The target is an SDR family NAD(P)-dependent oxidoreductase from Paenibacillus: MKNKVVIVTGAGTGLGKAVAIKLAEEGAQVVLVGRRKEKLQDVAQIIKNSGGQSLIIPADITDQDDVQRLRDQVLEQTGRIDVLINNAQGVQVRTSPFMI

The starting binder is an antibody Fv, its heavy (H:) and light (L:) chains each numbered sequentially: VH: EVQLVESGPALVKPTQTLTLTCSFSGFSLSTEYVRVSWIRQPPGKALEWLALISESDRSKYITYSSSLKTRLTISKDTSKSQVVLTMTNMDPVDTATYYCARYGDGFGGFGAGLALWGRGTLVTVSS VL: QPVLTQPPSASGTPGQRVTISCSGSSSDIDLYYVSWYQQVPGTAPKLLIYGNNNRPSGVPDRFSGSKSATSASLAISGLQSEDEADYYCAAFIVTESSTNVFGGGTKLTVL

Here is the predicted structure of the unmutated complex.
Amino acid sequence: MKNKVVIVTGAGTGLGKAVAIKLAEEGAQVVLVGRRKEKLQDVAQIIKNSGGQSLIIPADITDQDDVQRLRDQVLEQTGRIDVLINNAQGVQVRTSPFMI
Amino acid sequence: EVQLVESGPALVKPTQTLTLTCSFSGFSLSTEYVRVSWIRQPPGKALEWLALISESDRSKYITYSSSLKTRLTISKDTSKSQVVLTMTNMDPVDTATYYCARYGDGFGGFGAGLALWGRGTLVTVSS
Amino acid sequence: QPVLTQPPSASGTPGQRVTISCSGSSSDIDLYYVSWYQQVPGTAPKLLIYGNNNRPSGVPDRFSGSKSATSASLAISGLQSEDEADYYCAAFIVTESSTNVFGGGTKLTVL
Repeated sequence: MKNKVVIVTGAGTGLGKAVAIKLAEEGAQVVLVGRRKEKLQDVAQIIKNSGGQSLIIPADITDQDDVQRLRDQVLEQTGRIDVLINNAQGVQVRTSPFMI
Repeated sequence: EVQLVESGPALVKPTQTLTLTCSFSGFSLSTEYVRVSWIRQPPGKALEWLALISESDRSKYITYSSSLKTRLTISKDTSKSQVVLTMTNMDPVDTATYYCARYGDGFGGFGAGLALWGRGTLVTVSS
Repeated sequence: QPVLTQPPSASGTPGQRVTISCSGSSSDIDLYYVSWYQQVPGTAPKLLIYGNNNRPSGVPDRFSGSKSATSASLAISGLQSEDEADYYCAAFIVTESSTNVFGGGTKLTVL
């Protein structure tokens, strides 16, 4: 996972939080997506304390404008999206270089 | 070893279109995920970001300054190792030094800054 | 329009520690990575800090960056006469009018 850019939705609690922390421990650059910024900040701090990397993007993935903004923000920062873990609507893993 | 060089006209008349080229040397543009921005600085004033291009086999992303987006076009020509900026309807207030800059790869993504800058090219817009 | 606000000037004497602040207008700057640039008059900017607190190779460790929920700071310890320059913060601020933003710059004078 080293240097892979991984988007995890529902990353602020539960399974999404656990997956995000584990991927960051494995060297992934993890994008933390969820509606509540404060929950994402807690996860980001855990990842930072373990030497990992994360980016917080508060977003509602059911809103098409938020999804477009999320894509644009990640690509602005990294130039790439390698994996999408869509936990907010059930866990899905996608490895396509295209849209969320 | 790695250099960016801006080129284009030093003088442009109002209403004309400016075309600037950023040429890369000392590395291969076949590297995936190279990101480039254009920035300008009017004499004695602050830096102003203009545009970013990020283009790879798997994705293409272009964004512009919101206040200038109707006047700007950025493109990348990997075969010539060049990034090109076009700015339409030039006005005397657009007189500035124009820089191209590349984001650094040393951070691996998040929070990357503009690690490599060209020397800049002064463009004067005057009748 | 997104704005990053810096003090227009700062000063210090050799050997002192100086800090330069960078604050966002209404956005949560804590959501974004901040970078810092040094510009000696007549030259292109040089990257000092990226990702809030990382130094690229070749930047002395007397330069450091930090970020809180509402602001970012550049600190220069052991101030030297060659540190006299303009300093800029920058971030990508995503709102409905998403844009990359530079701060207005801070002219640092070494007394």

Every structure and binding outcome here is a computational prediction, and none has been measured.

## Design 1: L:T99A

L:T99 sits in CDR-L3 and has no steady contact with the target. Trimming it to alanine is a probable impairment.

The alanine makes no steady contact either. Elsewhere, H:Y61 loses its hydrogen bond to the backbone of target D72, and L:F92 comes off target Q73, so the cost may be indirect. The starting binder remains the running best.

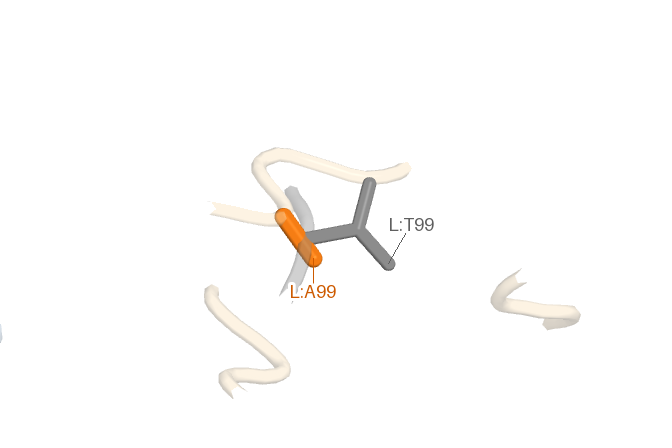
L:T99A, with the old side chain in gray and the new in orange; target residues, blue in close-ups, are too distant to appear here. Throughout, dashed lines are the polar contacts of just the one model drawn; the text follows the consensus of the predictions, so the two can differ.

## Design 2: H:G111W

H:G111, in CDR-H3, only grazes target Q77. Replacing it with tryptophan is predicted to hurt binding.

The variant cannot be placed reliably on the target, so there are no new contacts to read. The large ring may be hard to accommodate in this version of the loop.

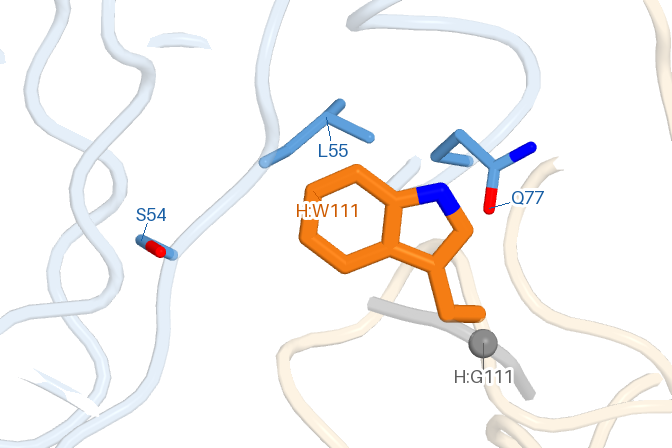
H:G111W laid onto the earlier design's pose, beside target S54, L55 and Q77.

## Design 3: H:Y33M

In CDR-H1, H:Y33 rests against target R80. The H:Y33M variant is expected to keep its affinity.

Methionine lies against target G79 instead, and H:R58 and H:S59 pick up target F98. Meanwhile, the hydrogen bonds from H:Y61 to target D72 and from H:F110 to target Q29 disappear. Gains and losses plausibly cancel, and the tyrosine stays.

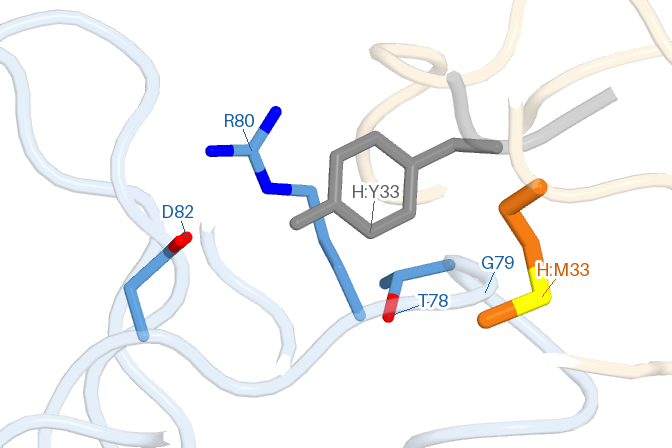
H:Y33M with target T78, G79, R80 and D82.

## Design 4: H:G106V, H:F107S and L:F92P

In CDR-H3, H:G106 has no steady target contact and H:F107 brushes target Q53, while L:F92 in CDR-L3 packs against target Q73 and E76. Changing them to valine, serine and proline, respectively, is a probable improvement.

The proline sits against target E76 and Q77, and L:V94 also reaches E76. The new valine and serine make little or no contact, and H:Y61 again loses its bond to target D72, which therefore looks dispensable. Proline and valine restrict backbone motion and may steady the loops, but no single substitution can take the credit. All three enter the running best.

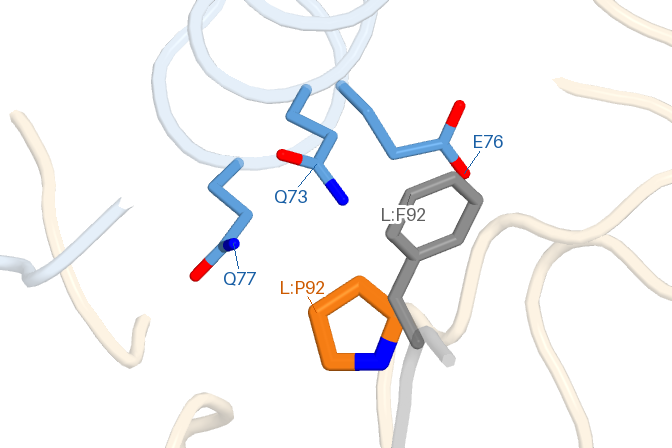
L:F92P with target Q73, E76 and Q77.

## Design 5: H:G111W

In the new running best, H:G111 has no steady target contact. This time tryptophan is predicted to neither help nor hurt binding.

The ring settles against target Q53, and neighboring H:F110 adds target V5. The altered loops seem able to house the bulk without profiting from it, so glycine is retained.

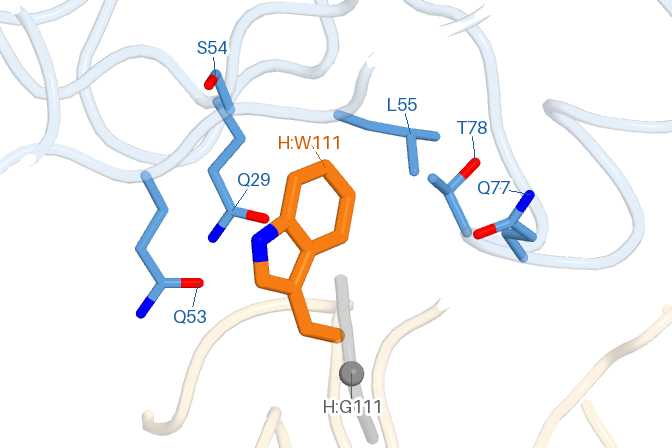
H:G111W among target Q29, Q53, S54, L55, Q77 and T78.

## Design 6: H:R35Y, L:Y33K and L:P92I

H:R35 in CDR-H1 hydrogen-bonds to the backbone of target E76 and Q77 and leans on T78 and G79. L:Y33 in CDR-L1 bonds to the backbone of target S54 and touches L55, while L:P92 meets target E76 and Q77. With all three replaced, the binder loses much of its predicted affinity.

No dependable bound arrangement emerges. Tyrosine cannot reproduce arginine's spread of hydrogen-bond donors, and lysine lacks tyrosine's flat ring, so both attachments to the target backbone may fail together. The blame cannot be divided among the substitutions, and none is kept.

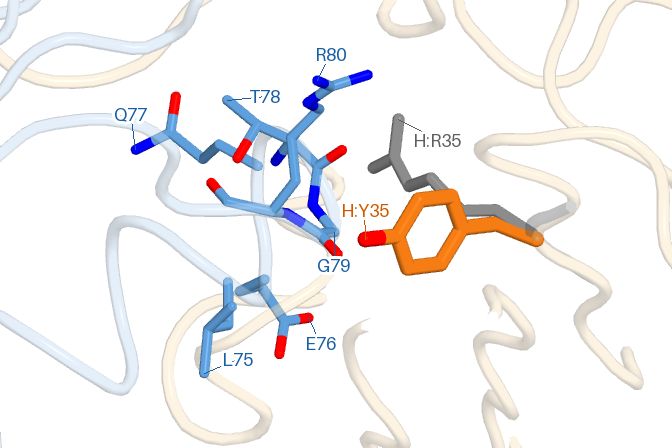
H:R35Y laid onto the earlier design's pose, alongside target L75 through R80.

## Design 7: L:N53D

L:N53 in CDR-L2 makes no lasting contact with the target. Substituting aspartate is a probable wash.

The aspartate finds no partner either, although H:Y33 gains contact with target G79. A similarly sized side chain outside the interface probably matters little, even with an added charge. The running best is unchanged.

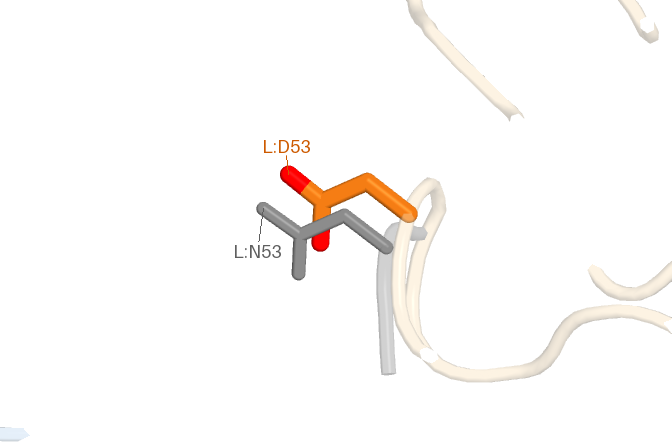
L:N53D, with no target residue near enough to draw.

## Design 8: H:S107D, H:F110E and L:D28G

H:F110 in CDR-H3 nestles among target Q29, V30, V31, Q53, S54, L55 and T78. H:S107 only skims target N3 and Q53, as L:D28 in CDR-L1 does target K37. Together, the three substitutions are predicted to hurt binding badly.

The variant has no trustworthy position on the target. H:F110E is the natural suspect, since it offers a charged carboxylate to a partly hydrophobic patch of strands, but it is never tested alone. The set is dropped.

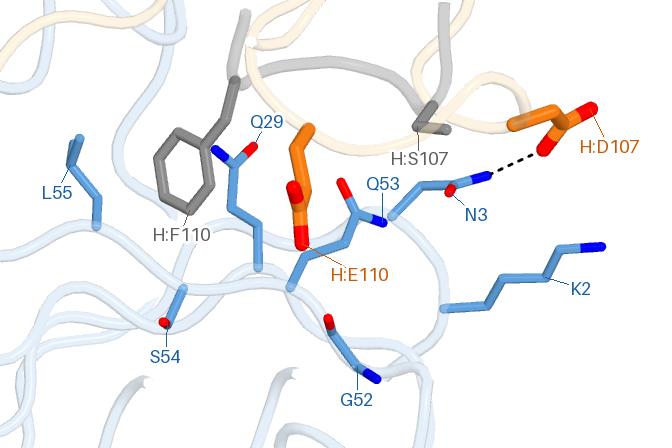
H:F110E and H:S107D with target residues including N3, Q29, Q53, S54 and L55.

## Design 9: L:L31N

L:L31 in CDR-L1 lies across target K37, I56 and P58. The L:L31N variant is expected to lose affinity.

Asparagine forms a hydrogen bond to target K37 but gives up the packing. Isoleucine, proline and the stem of lysine present a greasy surface, and a polar bond is apparently poor compensation for uncovering it. Leucine stays.

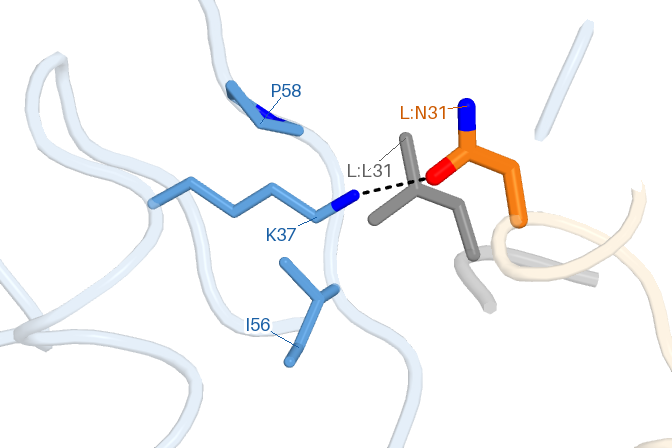
L:L31N with target K37, I56 and P58.

## Design 10: L:V94Y

L:V94 in CDR-L3 touches target E76. Enlarging it to tyrosine is a probable improvement.

The tyrosine stretches along the target helix, against R69, D72 and Q73. Its broad ring can span neighboring turns, which likely explains the gain. A close approach between the positive charges of H:R58 and target K4 also disappears. L:V94Y joins the running best.

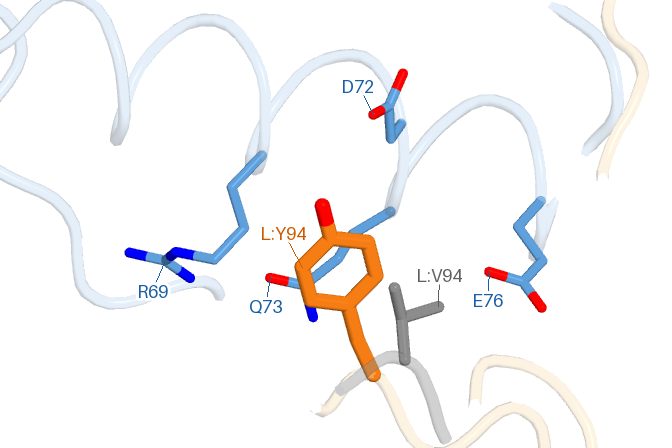
L:V94Y with target R69, D72, Q73 and E76.

## Design 11: H:S107R, L:L31V and L:Y94N

H:S107 lightly touches target N3 and Q29, L:L31 covers target K37, I56 and P58, and L:Y94 covers target R69, D72 and Q73. This combination is computed to hurt binding severely.

Arginine stays as peripheral as the serine it replaces. Valine holds only target I56, and asparagine only Q73. L:N100 also loses a hydrogen bond to target E76. Shrinking two well-packed side chains probably outweighs the contacts gained by H:Y33 and H:T63, though the individual effects are unresolved. Nothing carries forward.

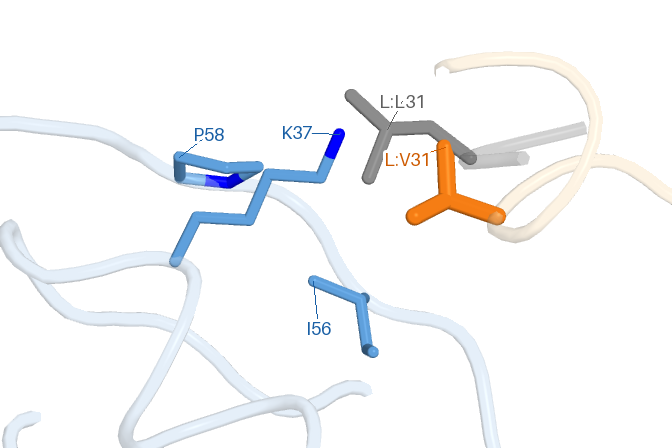
L:L31V with target K37, I56 and P58.

## Design 12: L:Y32F

L:Y32 in CDR-L1 makes glancing contact with target Q73 and Q77. The L:Y32F variant, which lacks just the hydroxyl, loses predicted affinity.

Phenylalanine grazes the same residues, so the contacts do not explain the result. The running best keeps its tyrosine.

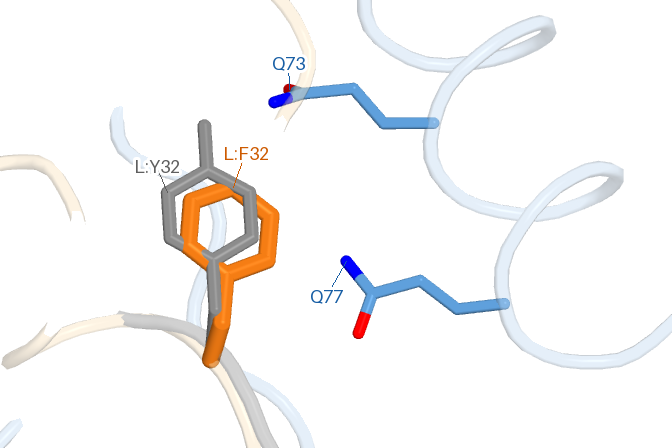
L:Y32F with target Q73 and Q77.

## Design 13: H:G108L

H:G108 in CDR-H3 is just within reach of target Q29 and Q53. Leucine here is a probable improvement.

The leucine itself only brushes target Q53. Farther away, L:D28 gains packing against target K37, while H:F110 loses its backbone hydrogen bond to target Q29. These contacts offer no clear explanation, though replacing a flexible glycine may favor a useful loop shape. The running best takes on H:G108L.

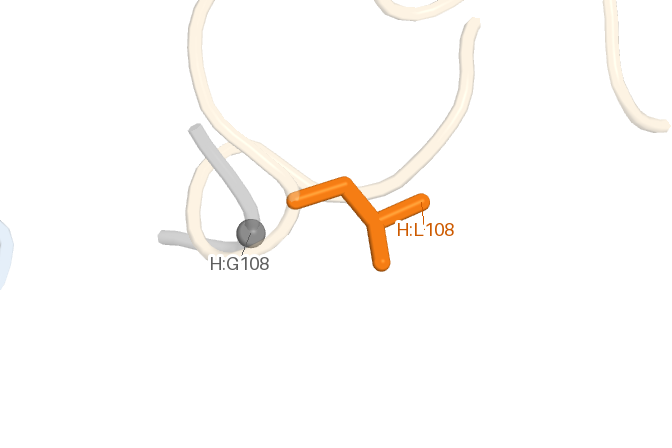
H:G108L, with no target residue close enough to be shown.

## Design 14: H:L52K

H:L52 in CDR-H2 makes only faint contact with target E76. Lysine in its place is predicted to hurt binding.

Locally the chemistry looks attractive: lysine forms a salt bridge with target E76 and a hydrogen bond to its backbone, and H:Y61 and H:T63 bond to E76 too. However, packing is lost between H:R35 and target Q77, L:D28 and target K37, and L:Y94 and target R69. Those losses, perhaps with the cost of stripping water from the charges, seem to outweigh the new bonds. Leucine is retained.

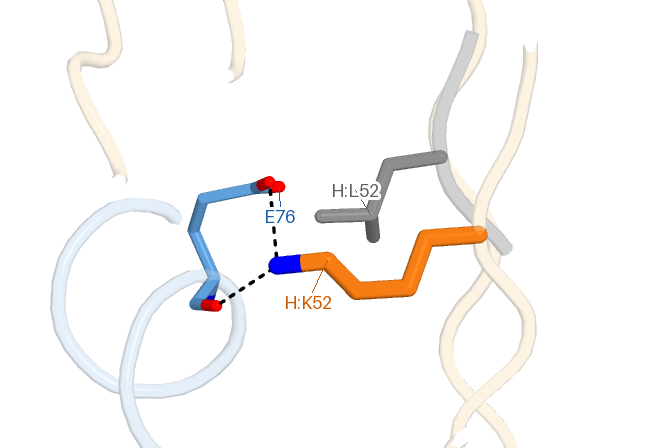
H:L52K beside target E76.

## Design 15: H:G111W

With L:Y94 and H:L108 now in place, H:G111 still has no steady target contact. On this background, the H:G111W variant is expected to lose affinity.

Tryptophan again meets target Q53, but H:F110 loses both its packing and its backbone hydrogen bond there. H:R35 stops packing against target Q77, although H:V106 gains target R80. The ring may now compete with its neighbor, suggesting that its cost depends on the surrounding loops. Glycine stays.

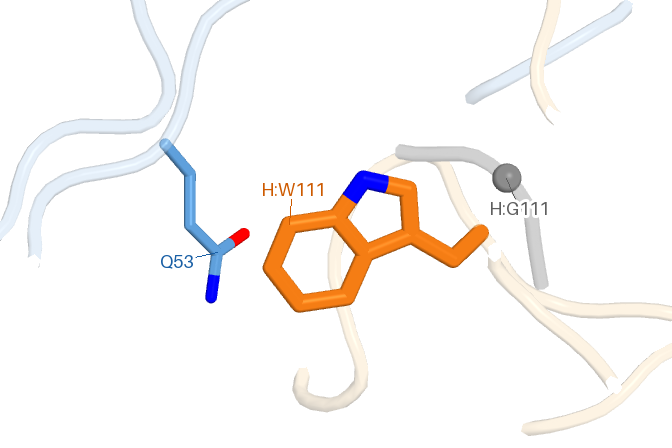
H:G111W beside target Q53.

## Design 16: H:L52H

H:L52, at the fringe of target E76, now becomes histidine. This is a probable impairment, and a large one.

Histidine makes no steady target contact. As with lysine, packing is lost between H:R35 and target Q77 and between L:D28 and target K37, and here the salt bridge to K37 goes too. Leucine may help set how the binder sits on the target, with histidine disturbing that fit while offering none of lysine's compensating bonds. It is not adopted.

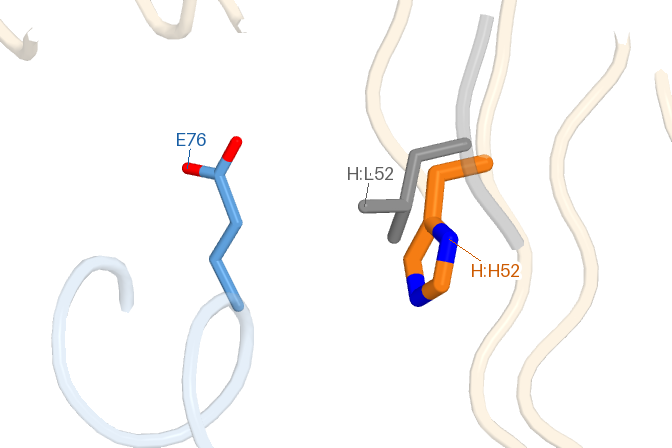
H:L52H beside target E76.

## Design 17: H:S54L, H:R58D and L:T99A

In CDR-H2, H:S54 skims target G79 and H:R58 has no steady partner, while L:T99 now grazes target E76. The three substitutions together are predicted to hurt binding.

Each new residue gains contact: leucine with target L75 and G79, aspartate with target P97, and alanine with target E76, including a hydrogen bond from its own backbone. Yet H:R35 again loses its packing against target Q77. That loss may contribute, as may L:T99A, which was unfavorable alone, but the cause is not isolated. The running best stands.

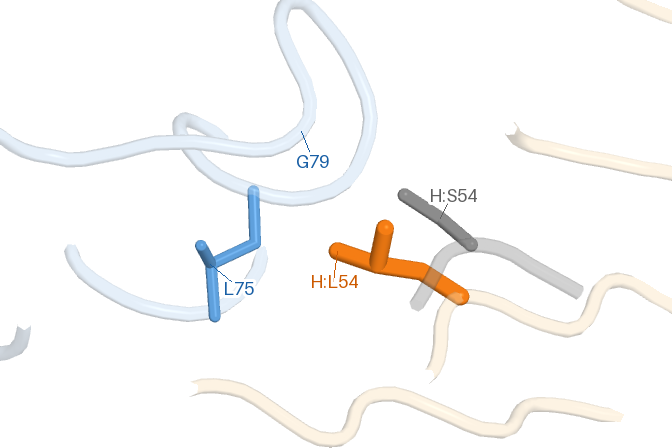
H:S54L with target L75 and G79.

## What this target wants

The overall best is design 13, which carries H:G106V, H:F107S, H:G108L, L:F92P and L:V94Y. It is predicted to bind far better than the starting binder, with a confidently modelled interface.

Its sequence is: VH: EVQLVESGPALVKPTQTLTLTCSFSGFSLSTEYVRVSWIRQPPGKALEWLALISESDRSKYITYSSSLKTRLTISKDTSKSQVVLTMTNMDPVDTATYYCARYGDVSLGFGAGLALWGRGTLVTVSS VL: QPVLTQPPSASGTPGQRVTISCSGSSSDIDLYYVSWYQQVPGTAPKLLIYGNNNRPSGVPDRFSGSKSATSASLAISGLQSEDEADYYCAAPIYTESSTNVFGGGTKLTVL

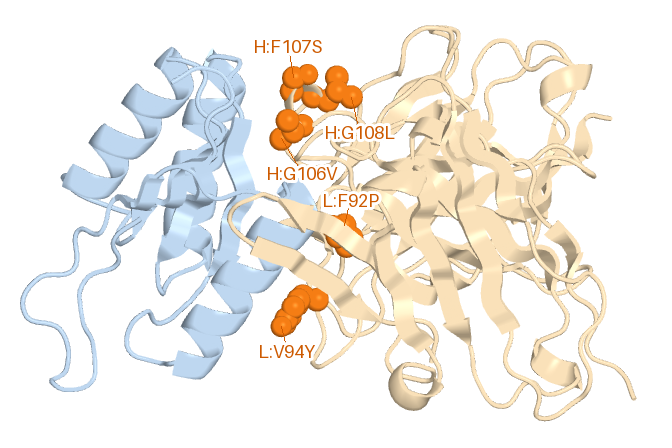
The final complex, with the target in pale blue, the binder in pale orange and side chains that differ from the start as orange spheres.

On the target's strands, the predictions favor aromatic and hydrophobic side chains. Phenylalanine at H:110 covers the patch around target V30, V31 and L55, leucine at L:31 spans target I56, P58 and nearby K37, and tyrosine at L:33 combines packing with a bond to the backbone of target S54. Beside them, aspartates at L:28 and L:30 pair with target K37.

Along the target helix from R69 to T78, they favor a broad ring at L:94, where tyrosine improves on valine. Arginine at H:35 donates hydrogen bonds to the backbone of target E76 and Q77, supported by packing from H:Y61 and L:P92 and a hydrogen bond from L:N100. The case for H:R35, H:F110, L:Y33 and L:P92 rests on modelled contacts and grouped substitutions, so their separate contributions are uncertain.

Positions with little direct contact matter too: the predictions prefer leucine at H:52 and H:108 and tyrosine at L:32, and never reward tryptophan at H:111. They argue against making L:L31, L:Y94 or H:F110 smaller or more polar, and against adding a local contact, even a salt bridge, at the expense of packing across the rest of the interface.